# Nanobody substitutions against an Fe-S metabolism associated domain

Our target was an Fe-S metabolism associated domain-containing protein from Alphaproteobacteria.

Target sequence: MTDRPAISDLQEELIDDFALFDDWMDRYRYIIQMGDALPALSAEEMVDGNLLKGCQSQVWLLRGRSDEGRVQLRGTSDAAIVRGLVALMLRVYDDQPAQDILDHPPRFIAEIGLDEHLSPTRKNGLASMVSAIMDEARSAL

Starting nanobody, numbered sequentially along the chain: QVQLQESGGGLVQAGGSLRLSCAVSGISVRKYILYWYRQAPGKQRELVAIIYLAGVTEYADSAKGRFTISRDNTKNTVYLQMDNLKPEDTAVYYCNARKKDTEYWGQGTQVTVSS

Co-folded model of the target and the binder:
Amino acid sequence: MTDRPAISDLQEELIDDFALFDDWMDRYRYIIQMGDALPALSAEEMVDGNLLKGCQSQVWLLRGRSDEGRVQLRGTSDAAIVRGLVALMLRVYDDQPAQDILDHPPRFIAEIGLDEHLSPTRKNGLASMVSAIMDEARSAL
Amino acid sequence: QVQLQESGGGLVQAGGSLRLSCAVSGISVRKYILYWYRQAPGKQRELVAIIYLAGVTEYADSAKGRFTISRDNTKNTVYLQMDNLKPEDTAVYYCNARKKDTEYWGQGTQVTVSS
């Protein structure tokens, strides 16, 4: 009944897009463009209470639930590449059933080479985003 | 049989707008990366716009800020909205659908921008 693509399909879309890029300059450009398309957060949403722990860049992650129990995510960052990483995670996991999130870890990260190419700081920040999303999905059960 | 059919071309005055459509049958546009190319008389075919599977878009410098690529997966159609057209935009415009081992081209639609 739902119009939302499945998490597995959303991950495959990203994997297939990145398969076209031979170098990391093009991959980073794609990531930055995805982040630039994120909806803006208001000043009232960009407060310390919404800052994600464990990130050196400022990452705001708003976590909520629909009436039907789907996990709802919005977010941004003050750094262009990190904002793109937020956009990747939201593309896959926003407005998805909590159990589906838990059943489908973000295998695309390894498949597109992000975990090998990101600096240790950015890799830790990405891991913090993943943990926060999975924690929210667990709490929504 | 796969078919890509462009439409929406024609004659328009400089500063005007056109919306090109590419109706696709035989494949699902949601599974392909989608492109618009153009070719002016005596020139090489050049890329105009890309839309990737996850919805990221890219544009040639000549199109940036004036043209918008989009797709409608339910109508199986790709669009190119062209605003603030210039005589230099005069060309045959082609849609193209591509994935790893497969590529399909449309037959093209003529856009003519009068000065």

Every structure and outcome here was predicted by computer, and none was tested in the laboratory.

## Leu53Tyr

We begin in the nanobody's CDR2, where Leu53 lay against the target's Glu13, Asp16 and Asp17, its backbone hydrogen-bonded to Asp17. With tyrosine there, the variant was predicted to bind more weakly.

Tyrosine kept those contacts and added a backbone hydrogen bond to the target's Arg91, while the binder's Ala54 and Thr57 also gained partners. The contacts did not explain the loss.

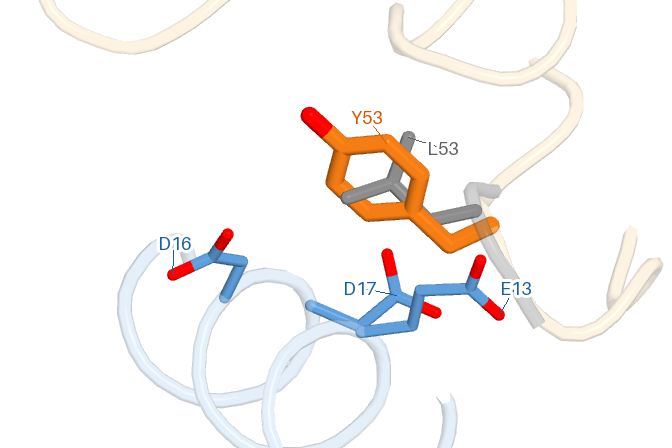
Leu53Tyr beside the target's Glu13, Asp16 and Asp17, with the old side chain gray, the new one orange and target residues blue. Each close-up shows one of several predicted models, with close polar atoms joined by dashes; the description keeps to bonds found in a majority of the models.

## Val56Thr

Further along CDR2, Val56 rested on the target's Tyr30 and Met34. Changing it to threonine made predicted binding much weaker.

Threonine, almost the same shape, touched the same residues and even hydrogen-bonded to Tyr30. Burying a hydroxyl on this greasy patch probably cost more in lost contact with water than the new bond repaid.

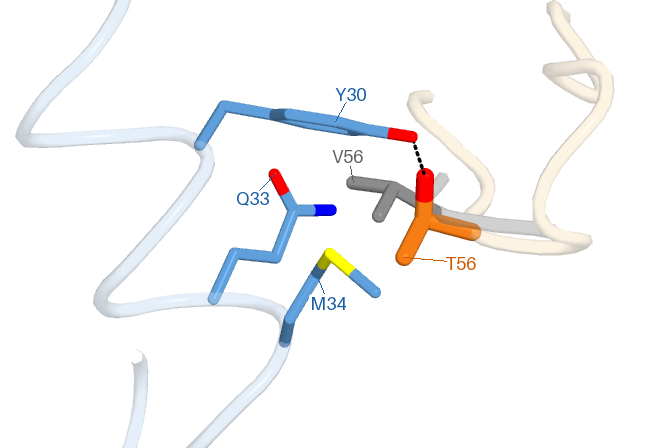
Val56Thr with the target's Tyr30, Gln33 and Met34.

## Arg30Trp and Tyr52Trp

The binder's Arg30, in CDR1, had no consistent partner, whereas its Tyr52, in CDR2, sat among the target's Asp17, Leu20, Phe21 and Tyr30. Both became tryptophan, and the variant was predicted to bind far more weakly.

No reliable binding arrangement emerged. The larger ring may have crowded the site at 52, although we could not separate the two substitutions.

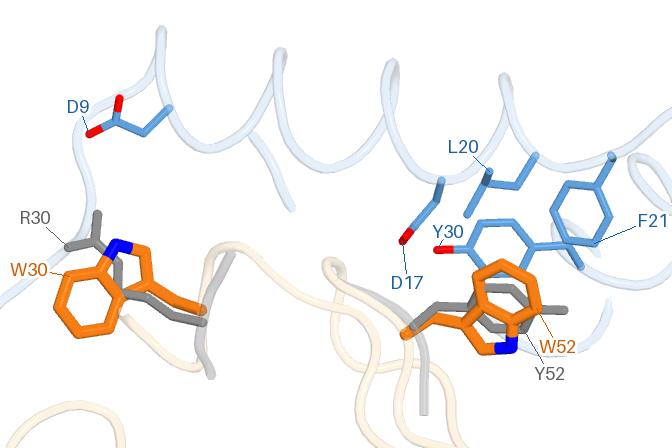
Tyr52Trp and Arg30Trp with the target's Asp9, Asp17, Leu20, Phe21 and Tyr30.

## Tyr52Phe and Leu53Arg

Here the binder's Tyr52, on that largely hydrophobic site, lost its hydroxyl, and Leu53, on the target's acidic stretch, became arginine. Predicted binding was essentially unchanged, so the starting design remained the parent sequence.

Phe52 kept tyrosine's partners. Arg53 formed a salt bridge with the target's Asp17 and a backbone hydrogen bond to Arg91, but left Asp16. The binder's Ala54 lost its hydrogen bond to Asp17, and nearby packing shifted. Gains and losses may have cancelled.

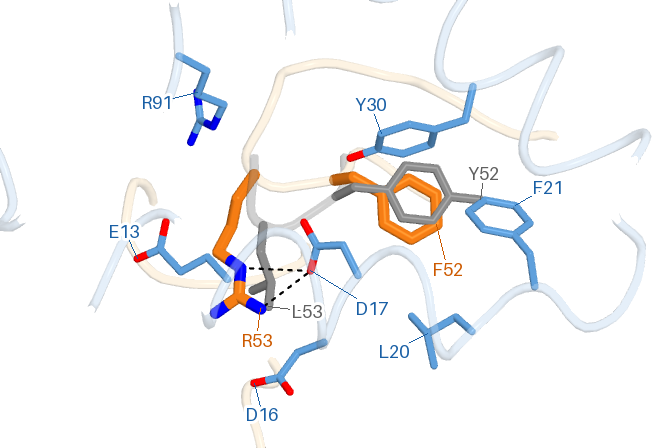
Leu53Arg and Tyr52Phe with the target's Glu13, Asp16, Asp17, Leu20, Phe21, Tyr30 and Arg91.

## Tyr52Glu

What about glutamate in place of the binder's Tyr52, next to the target's Asp17, Leu20, Phe21 and Tyr30? This variant was predicted to bind much more weakly and could not be placed on the target with confidence.

The likely reason was twofold: the substitution removed a ring from hydrophobic surroundings and brought a negative charge close to Asp17.

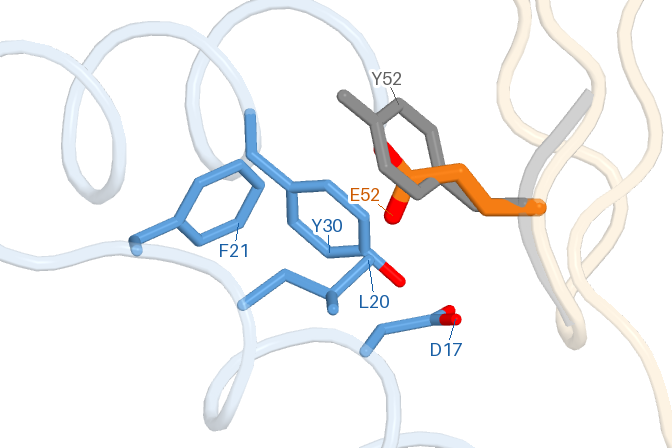
Tyr52Glu, laid onto the parent's pose, with the target's Asp17, Leu20, Phe21 and Tyr30.

## Leu53Val

The binder's Leu53, lying along the target's Glu13, Asp16 and Asp17, was shortened to valine. Predicted binding fell sharply, and the position of the nanobody became uncertain.

Valine branches right beside the backbone. It may have fallen short of the target helix, or disturbed the loop that hydrogen-bonded to Asp17.

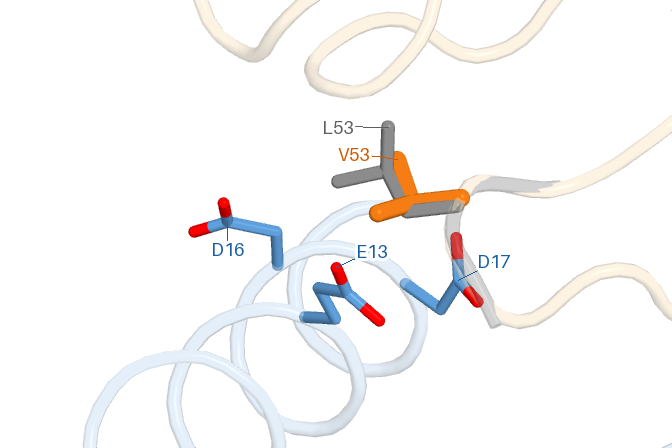
Leu53Val with the target's Glu13, Asp16 and Asp17.

## Tyr52Phe and Lys100Arg

This variant paired phenylalanine at the binder's position 52, facing the target's Asp17, Leu20, Phe21 and Tyr30, with arginine at CDR3's Lys100, which had no regular contact. It was predicted to bind more tightly and became the parent sequence.

Phe52 preserved the ring's contacts, suggesting that the hydroxyl was dispensable. Arg100 still had no steady partner, but the binder's Thr57 gained backbone and side-chain hydrogen bonds to the target's Gln33. Neither substitution could be credited alone.

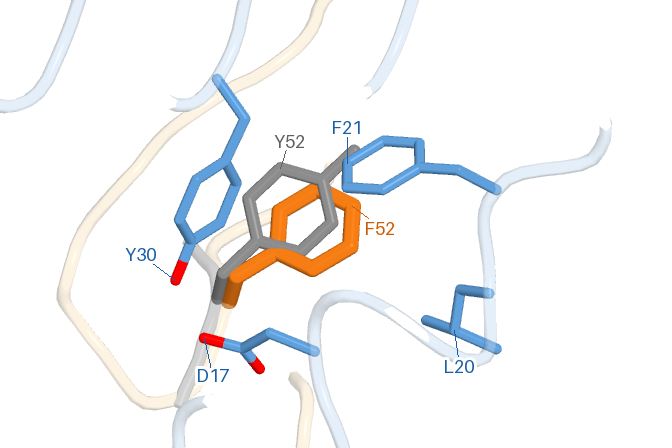
Tyr52Phe with the target's Asp17, Leu20, Phe21 and Tyr30.

## Tyr35Phe and Leu53Phe

The binder's Tyr35 only grazed the target's Leu20, and its Leu53 now touched Glu13 and Asp17. With phenylalanine at both positions, the nanobody was predicted to bind more weakly.

Yet Phe35 settled against Leu20, and Phe53 added the target's Asp16 and a backbone hydrogen bond to Arg91. These contacts gave no reason for the decline, and either substitution could have caused it.

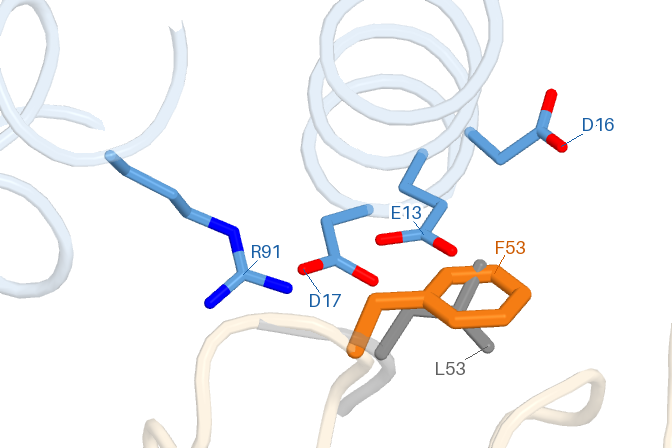
Leu53Phe with the target's Glu13, Asp16, Asp17 and Arg91.

## Ser28Ala, Leu53Phe and Lys99Arg

The binder's Leu53, on the target's Glu13 and Asp17, again became phenylalanine. This time it came with alanine at CDR1's Ser28 and arginine at CDR3's Lys99, neither of which had a lasting contact. Tighter binding was predicted, and all three substitutions entered the parent sequence.

Arg99 formed a salt bridge with the target's Asp16, and the binder's Arg100 moved against that same aspartate. Phe53 picked up Asp16 and Arg91 as before, Ala28 stayed out of contact, and Val56 left the target's Met34. Bringing positive CDR3 side chains onto the acidic helix was a plausible source of the gain, though this variant could not establish that.

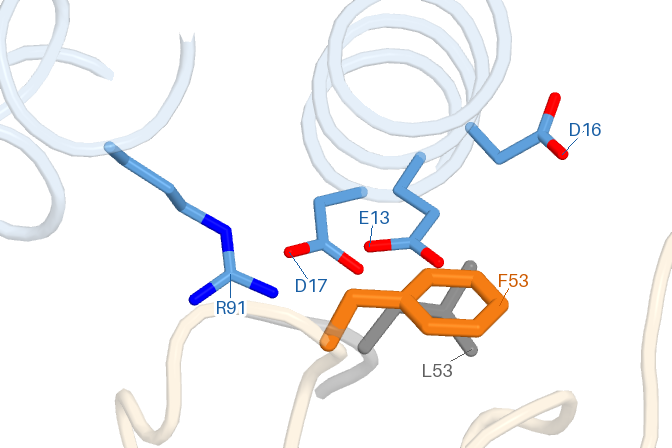
Leu53Phe with the target's Glu13, Asp16, Asp17 and Arg91.

## Phe53Leu and Arg100Lys

Two binder residues then reverted: Phe53, which covered the target's Glu13, Asp16 and Asp17, and Arg100, which in this parent formed salt bridges with Glu12 and Asp16. The variant was predicted to bind more weakly.

Leu53 lost Asp16 and the backbone bond to Arg91, and Lys100 merely brushed Asp16. Even the unchanged Arg99 lost its salt bridge, although Val56 regained the target's Met34. The contacts around Asp16 seemed to support one another.

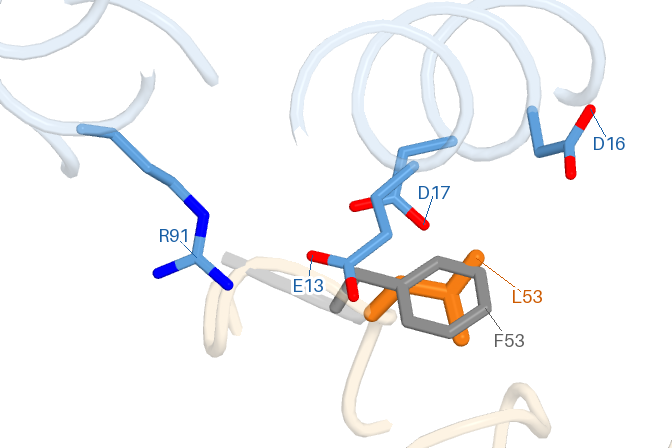
Phe53Leu with the target's Glu13, Asp16, Asp17 and Arg91.

## Tyr35Trp and Phe53Gln

Tryptophan replaced the binder's Tyr35, at the edge of the target's Leu20, and glutamine replaced Phe53 on the acidic helix. The prediction was for weaker binding.

Trp35 leaned on Leu20 and Gln53 kept the backbone hydrogen bonds, but positions 53 and 100 both stopped packing against the target's Asp16. The binder's Arg71 also approached the target's Arg91, a like charge. Either effect might have outweighed the new packing at Leu20, Pro5 and Met34 of the target.

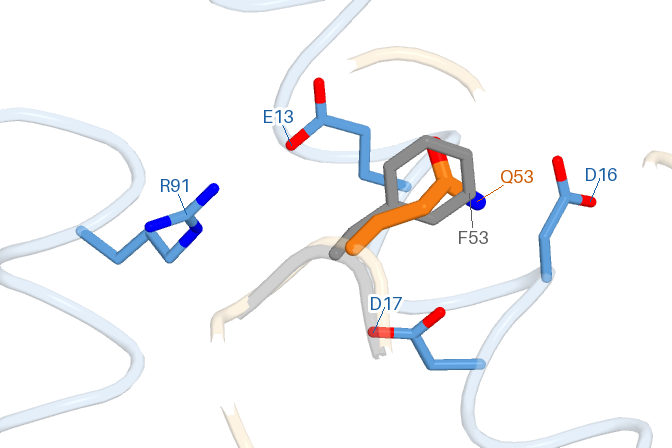
Phe53Gln with the target's Glu13, Asp16, Asp17 and Arg91.

## Glu58Pro, Arg99Ser and Arg100Glu

The binder's Glu58, in CDR2, scarcely reached the target's Phe21, while Arg99 paired with Asp16 and Arg100 with Glu12 and Asp16. They became proline, serine and glutamate, respectively. Predicted binding was far weaker, with no dependable docking arrangement.

Removing both arginines and facing the acidic helix with another acid was probably costly. Proline could also have distorted the backbone, so the blame could not be divided.

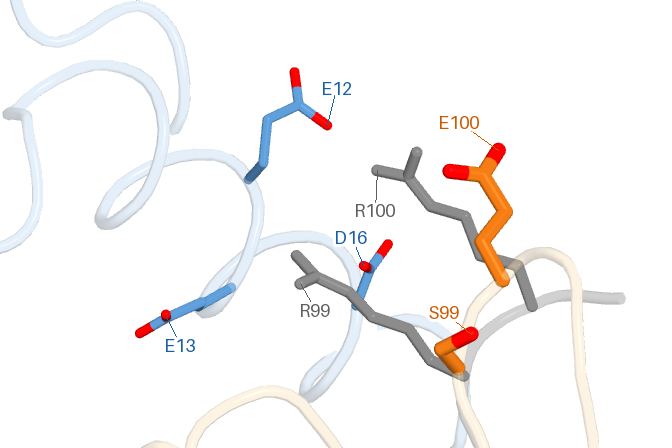
Arg100Glu and Arg99Ser, laid onto the parent's pose, with the target's Glu12, Glu13 and Asp16.

## Arg99Lys

Next, lysine alone replaced the binder's Arg99, the salt-bridge partner of the target's Asp16. The nanobody was predicted to bind much more weakly.

Lys99 held no stable contact despite carrying the same charge. Arginine's longer reach and flat guanidinium group, which can offer a carboxylate paired hydrogen bonds, probably made the difference. This single substitution suggested that Arg99 had mattered in the earlier three-way gain.

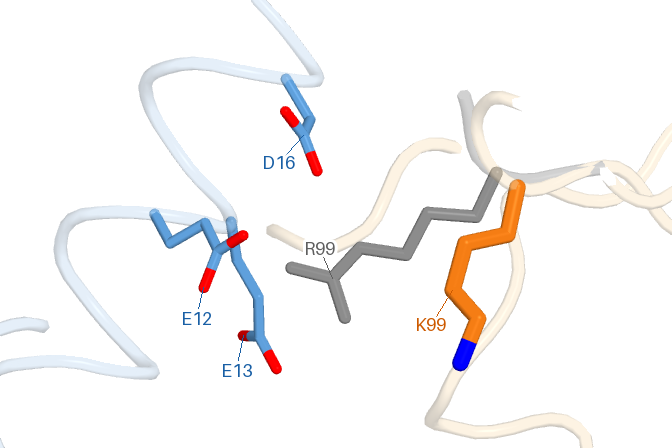
Arg99Lys with the target's Glu12, Glu13 and Asp16.

## Glu58Met

The binder's Glu58, only just touching the target's Phe21, became methionine. This variant was predicted to bind more tightly, and it took over as the parent sequence.

Met58 lay against both Phe21 and Tyr30 of the target. A flexible, nonpolar side chain likely suited those rings better than a carboxylate, extending the hydrophobic contact already made by the binder's Phe52.

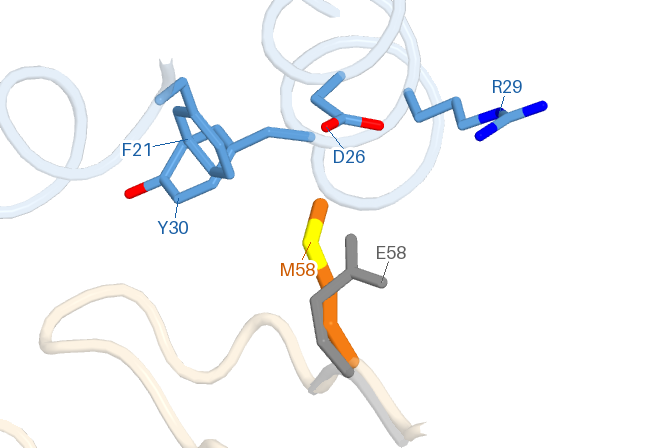
Glu58Met with the target's Phe21, Asp26, Arg29 and Tyr30.

## Phe53Leu and Arg100Lys alongside Met58

The same pair of reversions returned in the new parent, where the binder's Phe53 still covered the acidic helix and Arg100 still bridged the target's Glu12 and Asp16. This time predicted binding hardly changed, and the parent sequence was kept.

Leu53 again lost the target's Asp16 and Arg91, and the binder's Lys64 drew near the target's Arg29. However, Lys100 held a salt bridge to Glu12 and stayed against Asp16, and Arg99 kept its bridge. Perhaps Met58 steadied the complex enough to tolerate the pair.

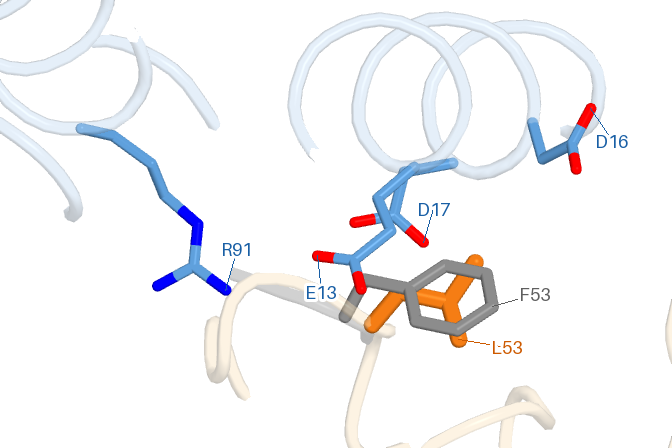
Phe53Leu with the target's Glu13, Asp16, Asp17 and Arg91.

## Phe53His, Val56Asp and Arg100His

Histidines replaced the binder's Phe53 and Arg100, both on the acidic helix, and aspartate replaced Val56, which now touched the target's Tyr30 and Gln33. Much weaker binding was predicted, and the complex could not be modelled reliably.

Histidine is mostly uncharged at neutral pH, making it a doubtful stand-in for arginine, and aspartate put a charge where even threonine had fared poorly. Any of the three could have contributed.

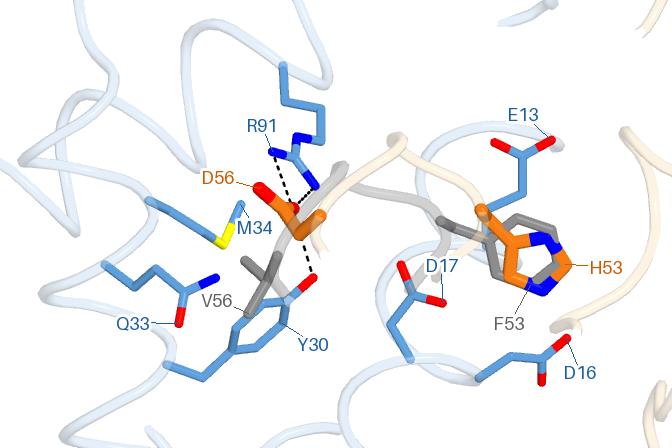
Phe53His and Val56Asp with the target's Glu13, Asp16, Asp17, Tyr30, Gln33, Met34 and Arg91.

## Arg30Asn and Thr57Ile

By now the binder's Arg30 formed a salt bridge with the target's Glu13, and Thr57 hydrogen-bonded to Gln33 through both backbone and side chain. With asparagine at 30 and isoleucine at 57, the variant was predicted to bind far more weakly.

Asn30 found no regular partner, and Ile57, lacking a hydroxyl, kept only the backbone bond. Each substitution removed a polar interaction, and either loss or both could have explained the drop.

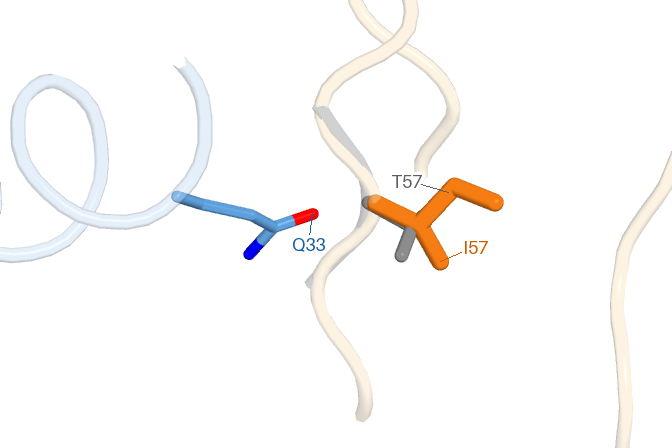
Thr57Ile with the target's Gln33.

## Asp101Glu

In CDR3, the binder's Asp101 had no persistent contact with the target. Lengthening it to glutamate left predicted binding about where it was, and the parent sequence stayed.

Glu101 found no partner either, as we might expect when the charge is conserved at a position outside the interface.

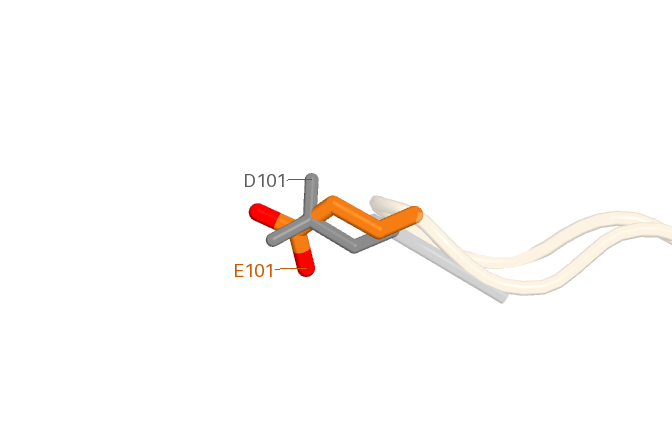
Asp101Glu, with no target residue close enough to be drawn.

## What this target wants from a binder

The best design was the Glu58Met variant, which also carried Ser28Ala, Tyr52Phe, Leu53Phe, Lys99Arg and Lys100Arg. It was predicted to bind far more tightly than the starting nanobody, with a confidently modelled interface.

Final sequence: QVQLQESGGGLVQAGGSLRLSCAVSGIAVRKYILYWYRQAPGKQRELVAIIFFAGVTMYADSAKGRFTISRDNTKNTVYLQMDNLKPEDTAVYYCNARRRDTEYWGQGTQVTVSS

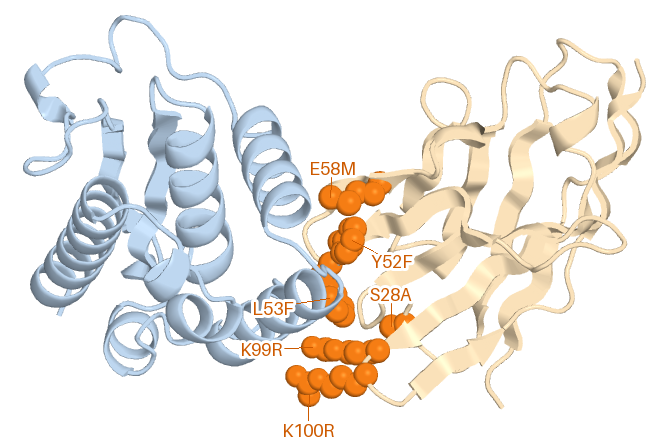
The whole final complex, with the target pale blue, the binder pale orange and the side chains that differ from the start as orange spheres.

The predictions favored nonpolar side chains against the target's Leu20, Phe21 and Tyr30: phenylalanine at binder position 52, valine at 56 and methionine at 58, with Ile33 resting on Leu20. Between this patch and the acidic residues, the backbone of the binder's 53 and 54 hydrogen-bonded to the target's Asp17. Phenylalanine or leucine could serve at 53, depending on the rest of the sequence.

Opposite the target's Glu12, Glu13 and Asp16, they favored positive charge, most clearly arginine at binder position 99. Position 100 accepted lysine in one setting. Arg30, paired with the target's Glu13, and Thr57, bonded to its Gln33, looked worth keeping, though they were only removed together.

The predictions argued against acid at 52, valine or tyrosine at 53, polar groups at 56, lysine at 99 and, less directly, stripping positive charge from CDR3. Extra contacts alone were a poor guide, since several variants gained them and were still predicted to bind more weakly.